# A nanobody against HesB, residue by residue

The starting design is a nanobody (VHH) directed at the Fe-S cluster assembly protein HesB from Actinomycetes. It sits against the target's strands and neighbouring loops, using all three CDRs and part of its framework. Every structure and outcome here is computed, and none comes from a binding experiment.

Target sequence: MLQLTENATTIVRSISEQSQGAGLRLASNAEPDGALSAALVPTAEAEDQVIEQEGARVFLDQGAAAELDDKILDAGMDASGNVQFGISQQG

Starting design: EVQLVESGGGLVQPGRSLTLSCAASGFTSRTLSMGWYRQAPGKQRELVAAIMGGEPKGADSVKGRFTISRDNAKNSIYLQMNSLRPEDTALYYCAAIRGGDYFTLYWGQGTQVTVSS

Computed backbone of the complex, before any changes:
């Protein structure tokens, strides 16, 4: 199961609190080169894996759930104040 | 660097319509996901609508009245707002996420929509 760092939890929670049911959705194979796609969405799709951690909601389509099962979602601010999300291995 | 420029806001009477535009520049990848948020005075920023992979999604608060669409050739999204109400008065922001090895969230500066007699 995808895990969120404290930084990612804080940032995604701020997004999830803006609207009931809202969250960060990650989907695999939406791109020709196999990159993950991400969007802020008002609700999960019916088939999504829903990860809720301390008020943060992340939604994964079936492919993303399988691909990210052994991964960590992290987030932070760059020097310009933009939020960046990164994916890394657990352990 | 990705830049987002919103336009189309203004003062309108209740029951009328507006179309907002958001153009993204500095981006050459198809991994850009885009959406609209709004913030009324004294309230938290609210997700209004998003489009991911061509699939539009709208928040329940505006369901049936607002429609998001995307023009990939222009790297732009639009928000068609129908049957406007005074409660829709807000600063409307475009937001985008560029995907790849990292996901970066970008915000526009906003365009004001005021619904009043």
């Amino acid at each position: 199961m995808l895990q969120l760092t404290e930084n990612a939890t804080t940032i995604v929670r701020s997004i999830s609190e803006q609207s009931q049911g809202a969250g960060l959705r990650l989907a695999s194979n939406a791109e020709p080169d196999g990159a993950l796609s991400a969007a802020l969405v008002p609700t999960a799709e019916a088939e999504d894996q829903v990860i809720e951690q301390e008020g943060a909601r992340v939604f994964l389509d079936q492919g993303a759930a399988a691909e990210l099962d052994d991964k960590i979602l992290d987030a932070g601010m760059d020097a310009s104040g933009n939020v960046q999300f990164g994916i890394s291995q657990q352990g | 660097e990705v830049q987002l420029v919103e336009s189309g806001g203004g003062l309108v009477q209740p029951g009328r319509s507006l179309t907002l535009s958001c153009a993204a520049s500095g981006f050459t990848s198809r991994t850009l996901s885009m959406g609209w948020y709004r913030q009324a005075p004294g309230k938290q920023r609210e997700l209004v609508a998003a489009i991911m992979g061509g699939e539009p999604k709208g928040a329940d608060s505006v369901k049936g009245r607002f429609t998001i669409s995307r023009d990939n050739a222009k790297n732009s999204i639009y928000l068609q707002m129908n049957s406007l109400r005074p409660e829709d008065t807000a600063l409307y922001y475009c937001a985008a996420i560029r995907g790849g090895d990292y996901f970066t969230l970008y915000w526009g500066q906003g365009t004001q929509v005021t619904v009043s007699s």

Numbering is sequential along each chain, with no antibody scheme. The binder's CDR3 pairs backbone to backbone with target V83 and F85, while CDR2 stretches from target R25 to E45. CDR1 meets target E31, A38 and A39, and the framework covers target L40 to P42. Each variant carries one binder mutation and is compared with the working design, the best so far.

## CDR3 and CDR2

What does F103L do in CDR3, where the phenylalanine rests against target L26, L36, A38 and F85 and shares a backbone hydrogen bond with F85?

Prediction: The variant comes out behind, and the starting design stays. No reliable pose emerges, but leucine probably fills this hydrophobic patch less fully than the ring.

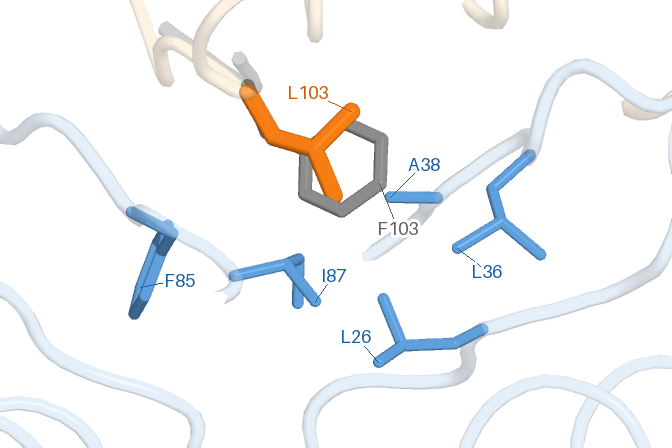
F103L beside target L26, L36, A38 and F85, with the old side chain gray, the new one orange and target residues blue. The close-ups each come from a single predicted structure, whose polar contacts are dashed; the description keeps to bonds found in a majority of the models.

How does G100V fare, at a CDR3 glycine that only grazes target L36 and A35?

Prediction: It is disfavored by the calculation, and glycine is kept. The pose is uncertain, so one can only infer that a branched side chain crowds or strains the loop.

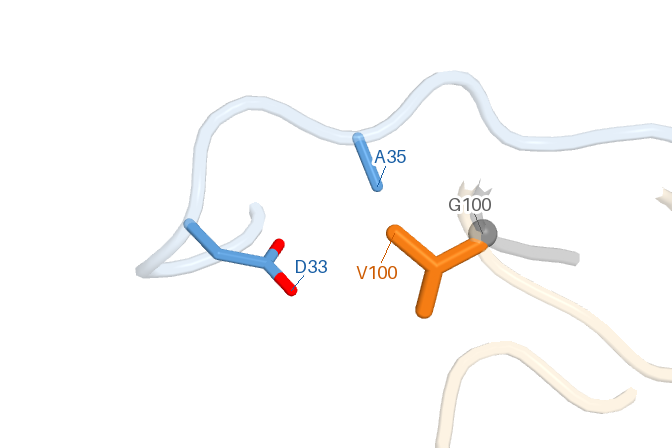
G100V near target D33 and A35.

What about K57N in CDR2, where lysine lies against target P42 and forms a salt bridge with target E45?

Prediction: Predicted affinity is much higher, and this becomes the working design. Asparagine keeps the P42 contact and hydrogen bonds to target E45 and the T43 backbone. Binder L47, A50 and F103 gain contacts with target L40, V41 and S37, respectively, suggesting that replacing the long, flexible lysine lets the surfaces settle together.

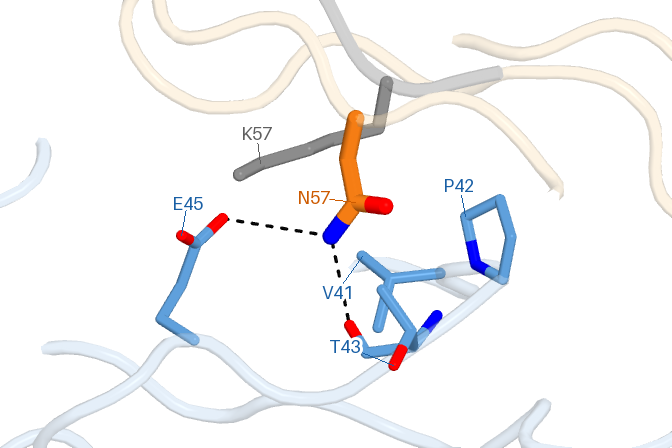
K57N with target P42, T43 and E45.

What follows from T104I in CDR3, where threonine touches target N82 and Q84 and hydrogen bonds to the latter?

Prediction: It is expected to hurt badly and is dropped. No dependable pose is found. Isoleucine keeps the branching but lacks the hydroxyl, so it likely puts a greasy group against polar amides at the cost of a hydrogen bond.

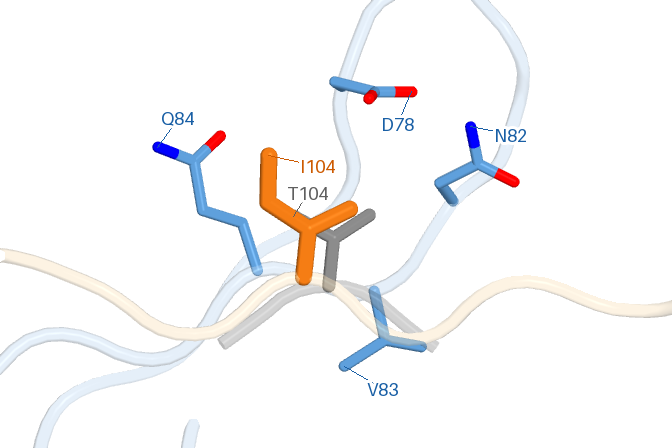
T104I with target D78, N82 and Q84.

How does E55K turn out, reversing the charge of a CDR2 residue that has no lasting target contact?

Prediction: It comes out ahead and joins K57N in the working design. Lysine lies along target E45 and forms a salt bridge, plausibly turning repulsion between two acids into attraction.

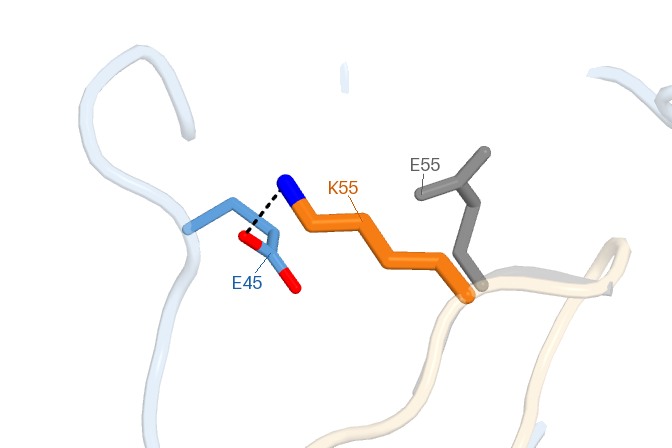
E55K with target E45.

## Across the three CDRs

What happens with R30G in CDR1, where arginine only brushes target E31, D33 and A35?

Prediction: Predicted affinity is about unchanged, and arginine stays. Glycine makes no persistent contact, while binder Y102 picks up target Q84. The arginine seems to contribute little in this design.

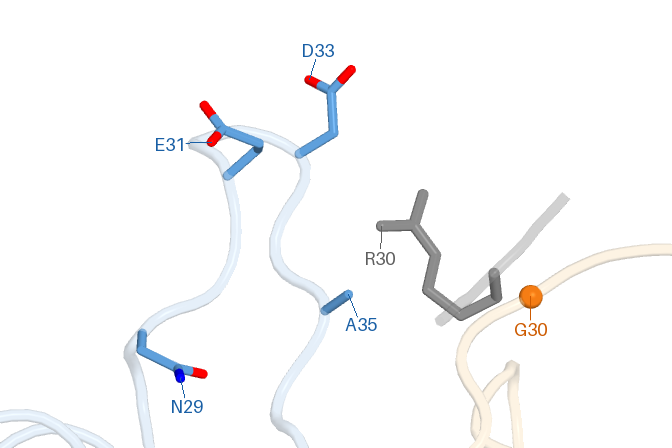
R30G near target E31, D33 and A35.

And N57F, where the CDR2 asparagine now touches target P42 and hydrogen bonds to the target's T43 backbone?

Prediction: The two come out about level, so asparagine remains. The ring lies against target R25, V41, P42 and E45. Binder M52 gains target L26, and binder Y102 loses target G86. Broader packing may offset the missing hydrogen bond.

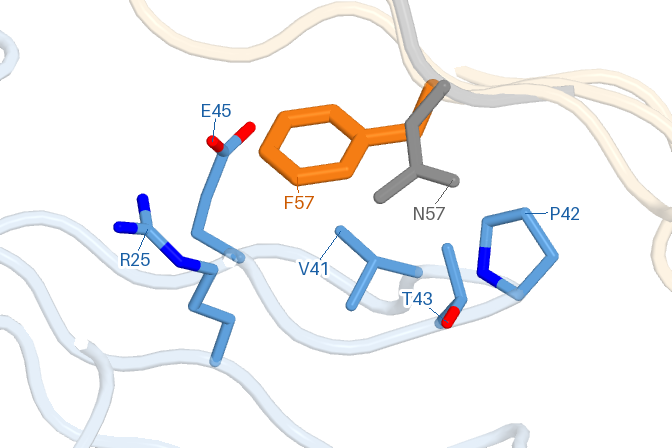
N57F among target R25, V41, P42 and E45.

What does Y106T do in CDR3, where tyrosine leans on target N82?

Prediction: It is computed to be unfavorable and is set aside. Threonine scarcely reaches N82, and binder T104 loses that contact too. The ring's reach probably helps hold this edge together.

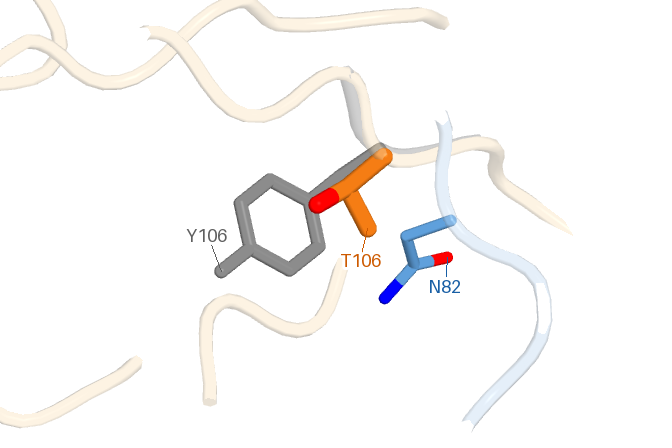
Y106T with target N82.

How does F103L fare with K57N and E55K in place? Here the CDR3 phenylalanine contacts target L36, S37, A38 and F85, with its backbone bonded to F85.

Prediction: Predicted affinity is far lower, and phenylalanine stays. Leucine keeps the backbone bond and packing with target F85 but loses L36, S37 and A38, and binder I97 loses target L40. Backbone pairing apparently needs the support of a side chain that spans the patch.

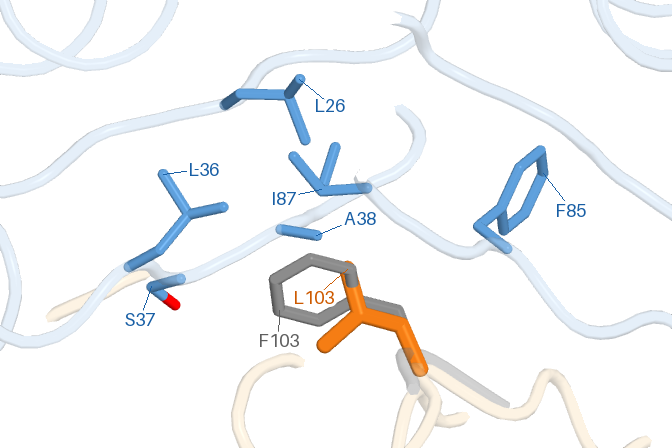
F103L with target L36, S37, A38 and F85.

What comes of T31H in CDR1, where threonine rests on target E31?

Prediction: The calculation finds little difference, and the mutation is not kept. Histidine retains E31, reaches target A35 and hydrogen bonds to target D33. Such bonds on a loop may merely replace bonds to water.

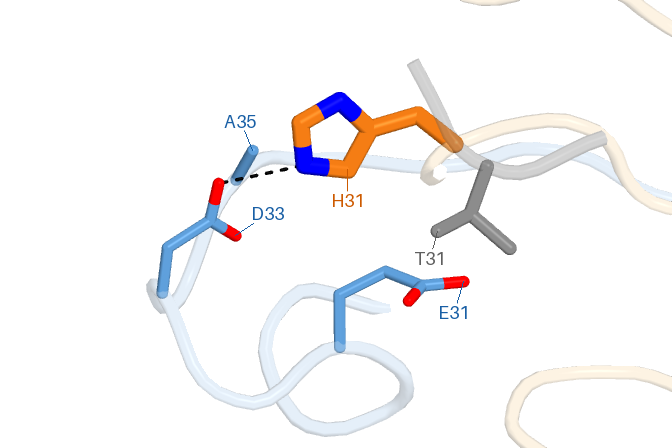
T31H with target E31, D33 and A35.

What about N57W, replacing the CDR2 asparagine that meets target P42 and the T43 backbone?

Prediction: It is strongly disfavored by the calculation and is discarded. No trustworthy pose results. Since phenylalanine is tolerated, the larger indole may exceed the available room.

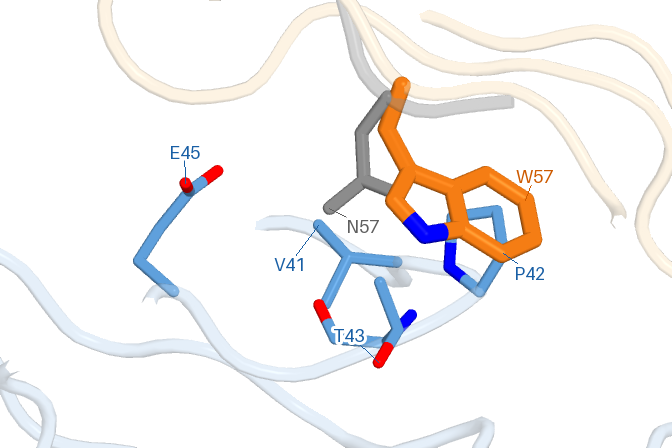
N57W laid onto the earlier design's pose, with target V41, P42, T43 and E45.

How does T31Y compare, again replacing the CDR1 threonine beside target E31?

Prediction: It is computed to be roughly neutral, leaving the working design as it is. Like histidine, tyrosine contacts target E31 and A35 and hydrogen bonds to D33. Extra polar contacts with this loop seem to earn little.

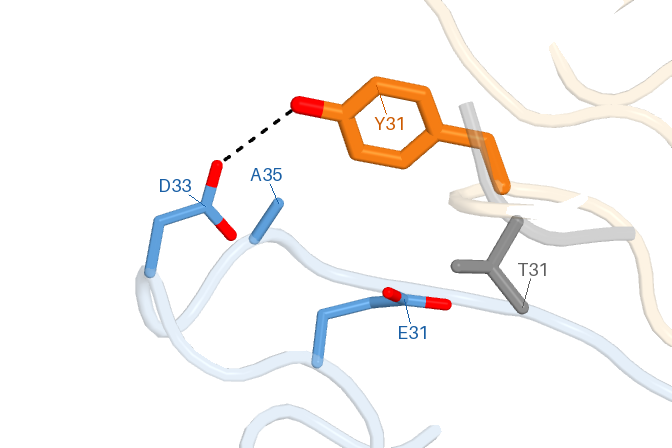
T31Y with target E31, D33 and A35.

## CDR2 and CDR1

What does M52Y do in CDR2, where methionine spreads over target R25, A27, S37, A38 and A39?

Prediction: The variant falls far behind, and methionine stays. Its pose is unresolved, but a rigid ring with a hydroxyl probably cannot follow this alanine-rich surface as flexible methionine does.

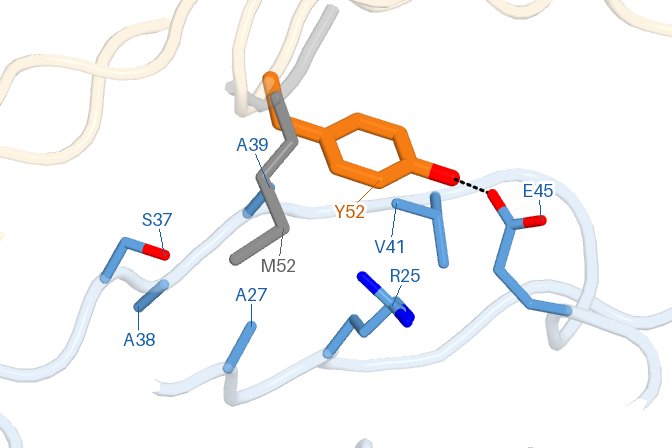
M52Y with target R25, A27, S37, A38 and A39.

And T31I, which puts a branched hydrocarbon in place of the CDR1 threonine touching target E31?

Prediction: It is favored by the calculation and enters the working design. Isoleucine has no stable target contact, so its own contacts do not explain the result. Binder L32, A59 and Y102 gain target S37, P42 and Q84, respectively, while binder F103 loses target S37 and binder T104 loses target N82. An indirect change in seating is possible.

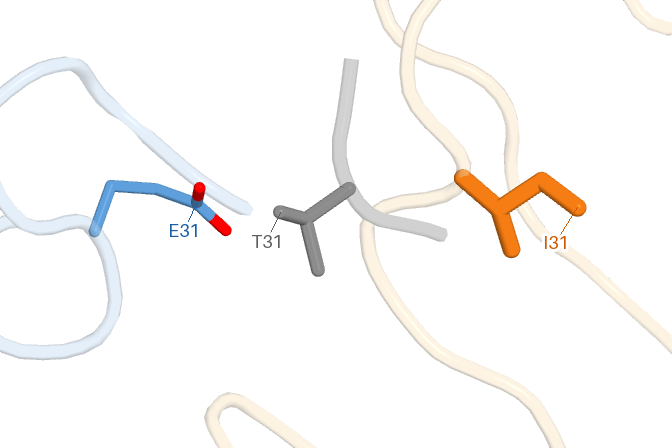
T31I near target E31.

What happens with A59I in CDR2, where alanine now sits against target P42?

Prediction: It is expected to hurt, so alanine is retained. Although larger, isoleucine hardly meets P42, and binder K55 loses its packing against target E45. The added bulk may nudge the loop away.

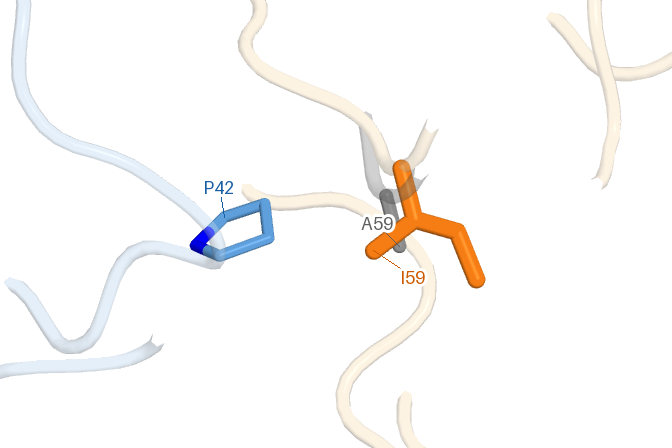
A59I with target P42.

How does M52A fare, shortening the CDR2 methionine that now covers target R25, A27, A30, S37, A38 and A39?

Prediction: Predicted affinity is lower, and the mutation is left out. Alanine only skims target A39, and binder K55 again loses packing against target E45. With tyrosine also disfavored, the site appears to need both reach and pliability.

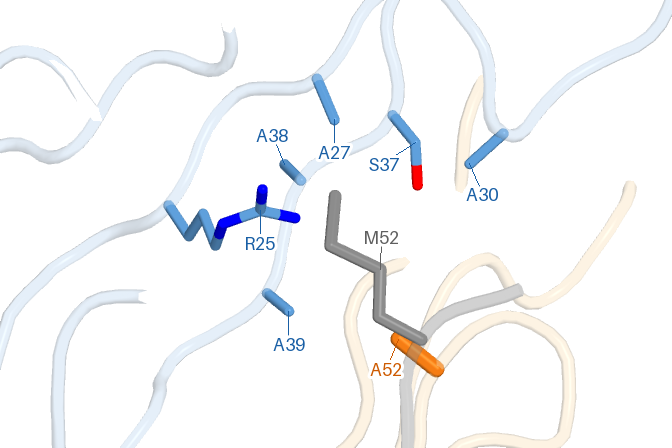
M52A with target R25, A27, A30, S37, A38 and A39.

## The whole interface

The best design overall carries T31I, E55K and K57N, and it comes out far ahead of the start in the prediction, with a confidently modelled interface.

Final design: EVQLVESGGGLVQPGRSLTLSCAASGFTSRILSMGWYRQAPGKQRELVAAIMGGKPNGADSVKGRFTISRDNAKNSIYLQMNSLRPEDTALYYCAAIRGGDYFTLYWGQGTQVTVSS

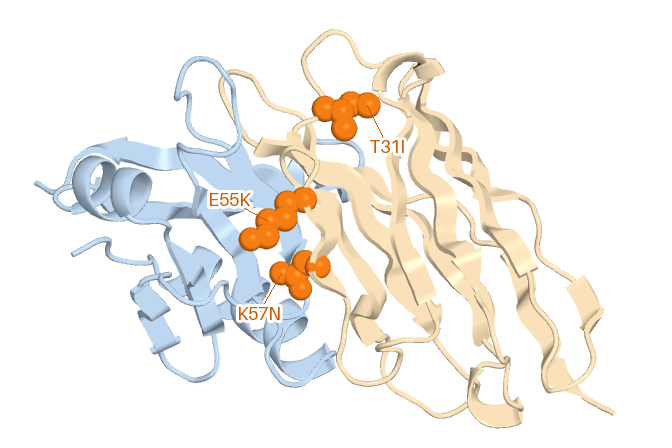
The final complex, with the target pale blue, the binder pale orange and side chains that differ from the start as orange spheres.

The predictions favor a CDR3 that pairs its backbone with target V83 and F85. Its side chains matter too: the ring of F103 spans the hydrophobic patch, the hydroxyl of T104 suits target Q84, and Y106 reaches target N82.

In CDR2, they favor flexible, nonpolar M52 over the target's strands, positive K55 beside target E45, and small A59 against target P42. Binder position 57 does about equally well with asparagine or phenylalanine. In CDR1, isoleucine is preferred at 31, apparently indirectly, while added hydrogen bonds to target D33 bring no clear gain.

The calculations argue against shrinking binder M52, F103 or Y106, and against replacing T104 with isoleucine. They also disfavor lysine or tryptophan at binder position 57, tyrosine at 52, and branched bulk at 59 or 100.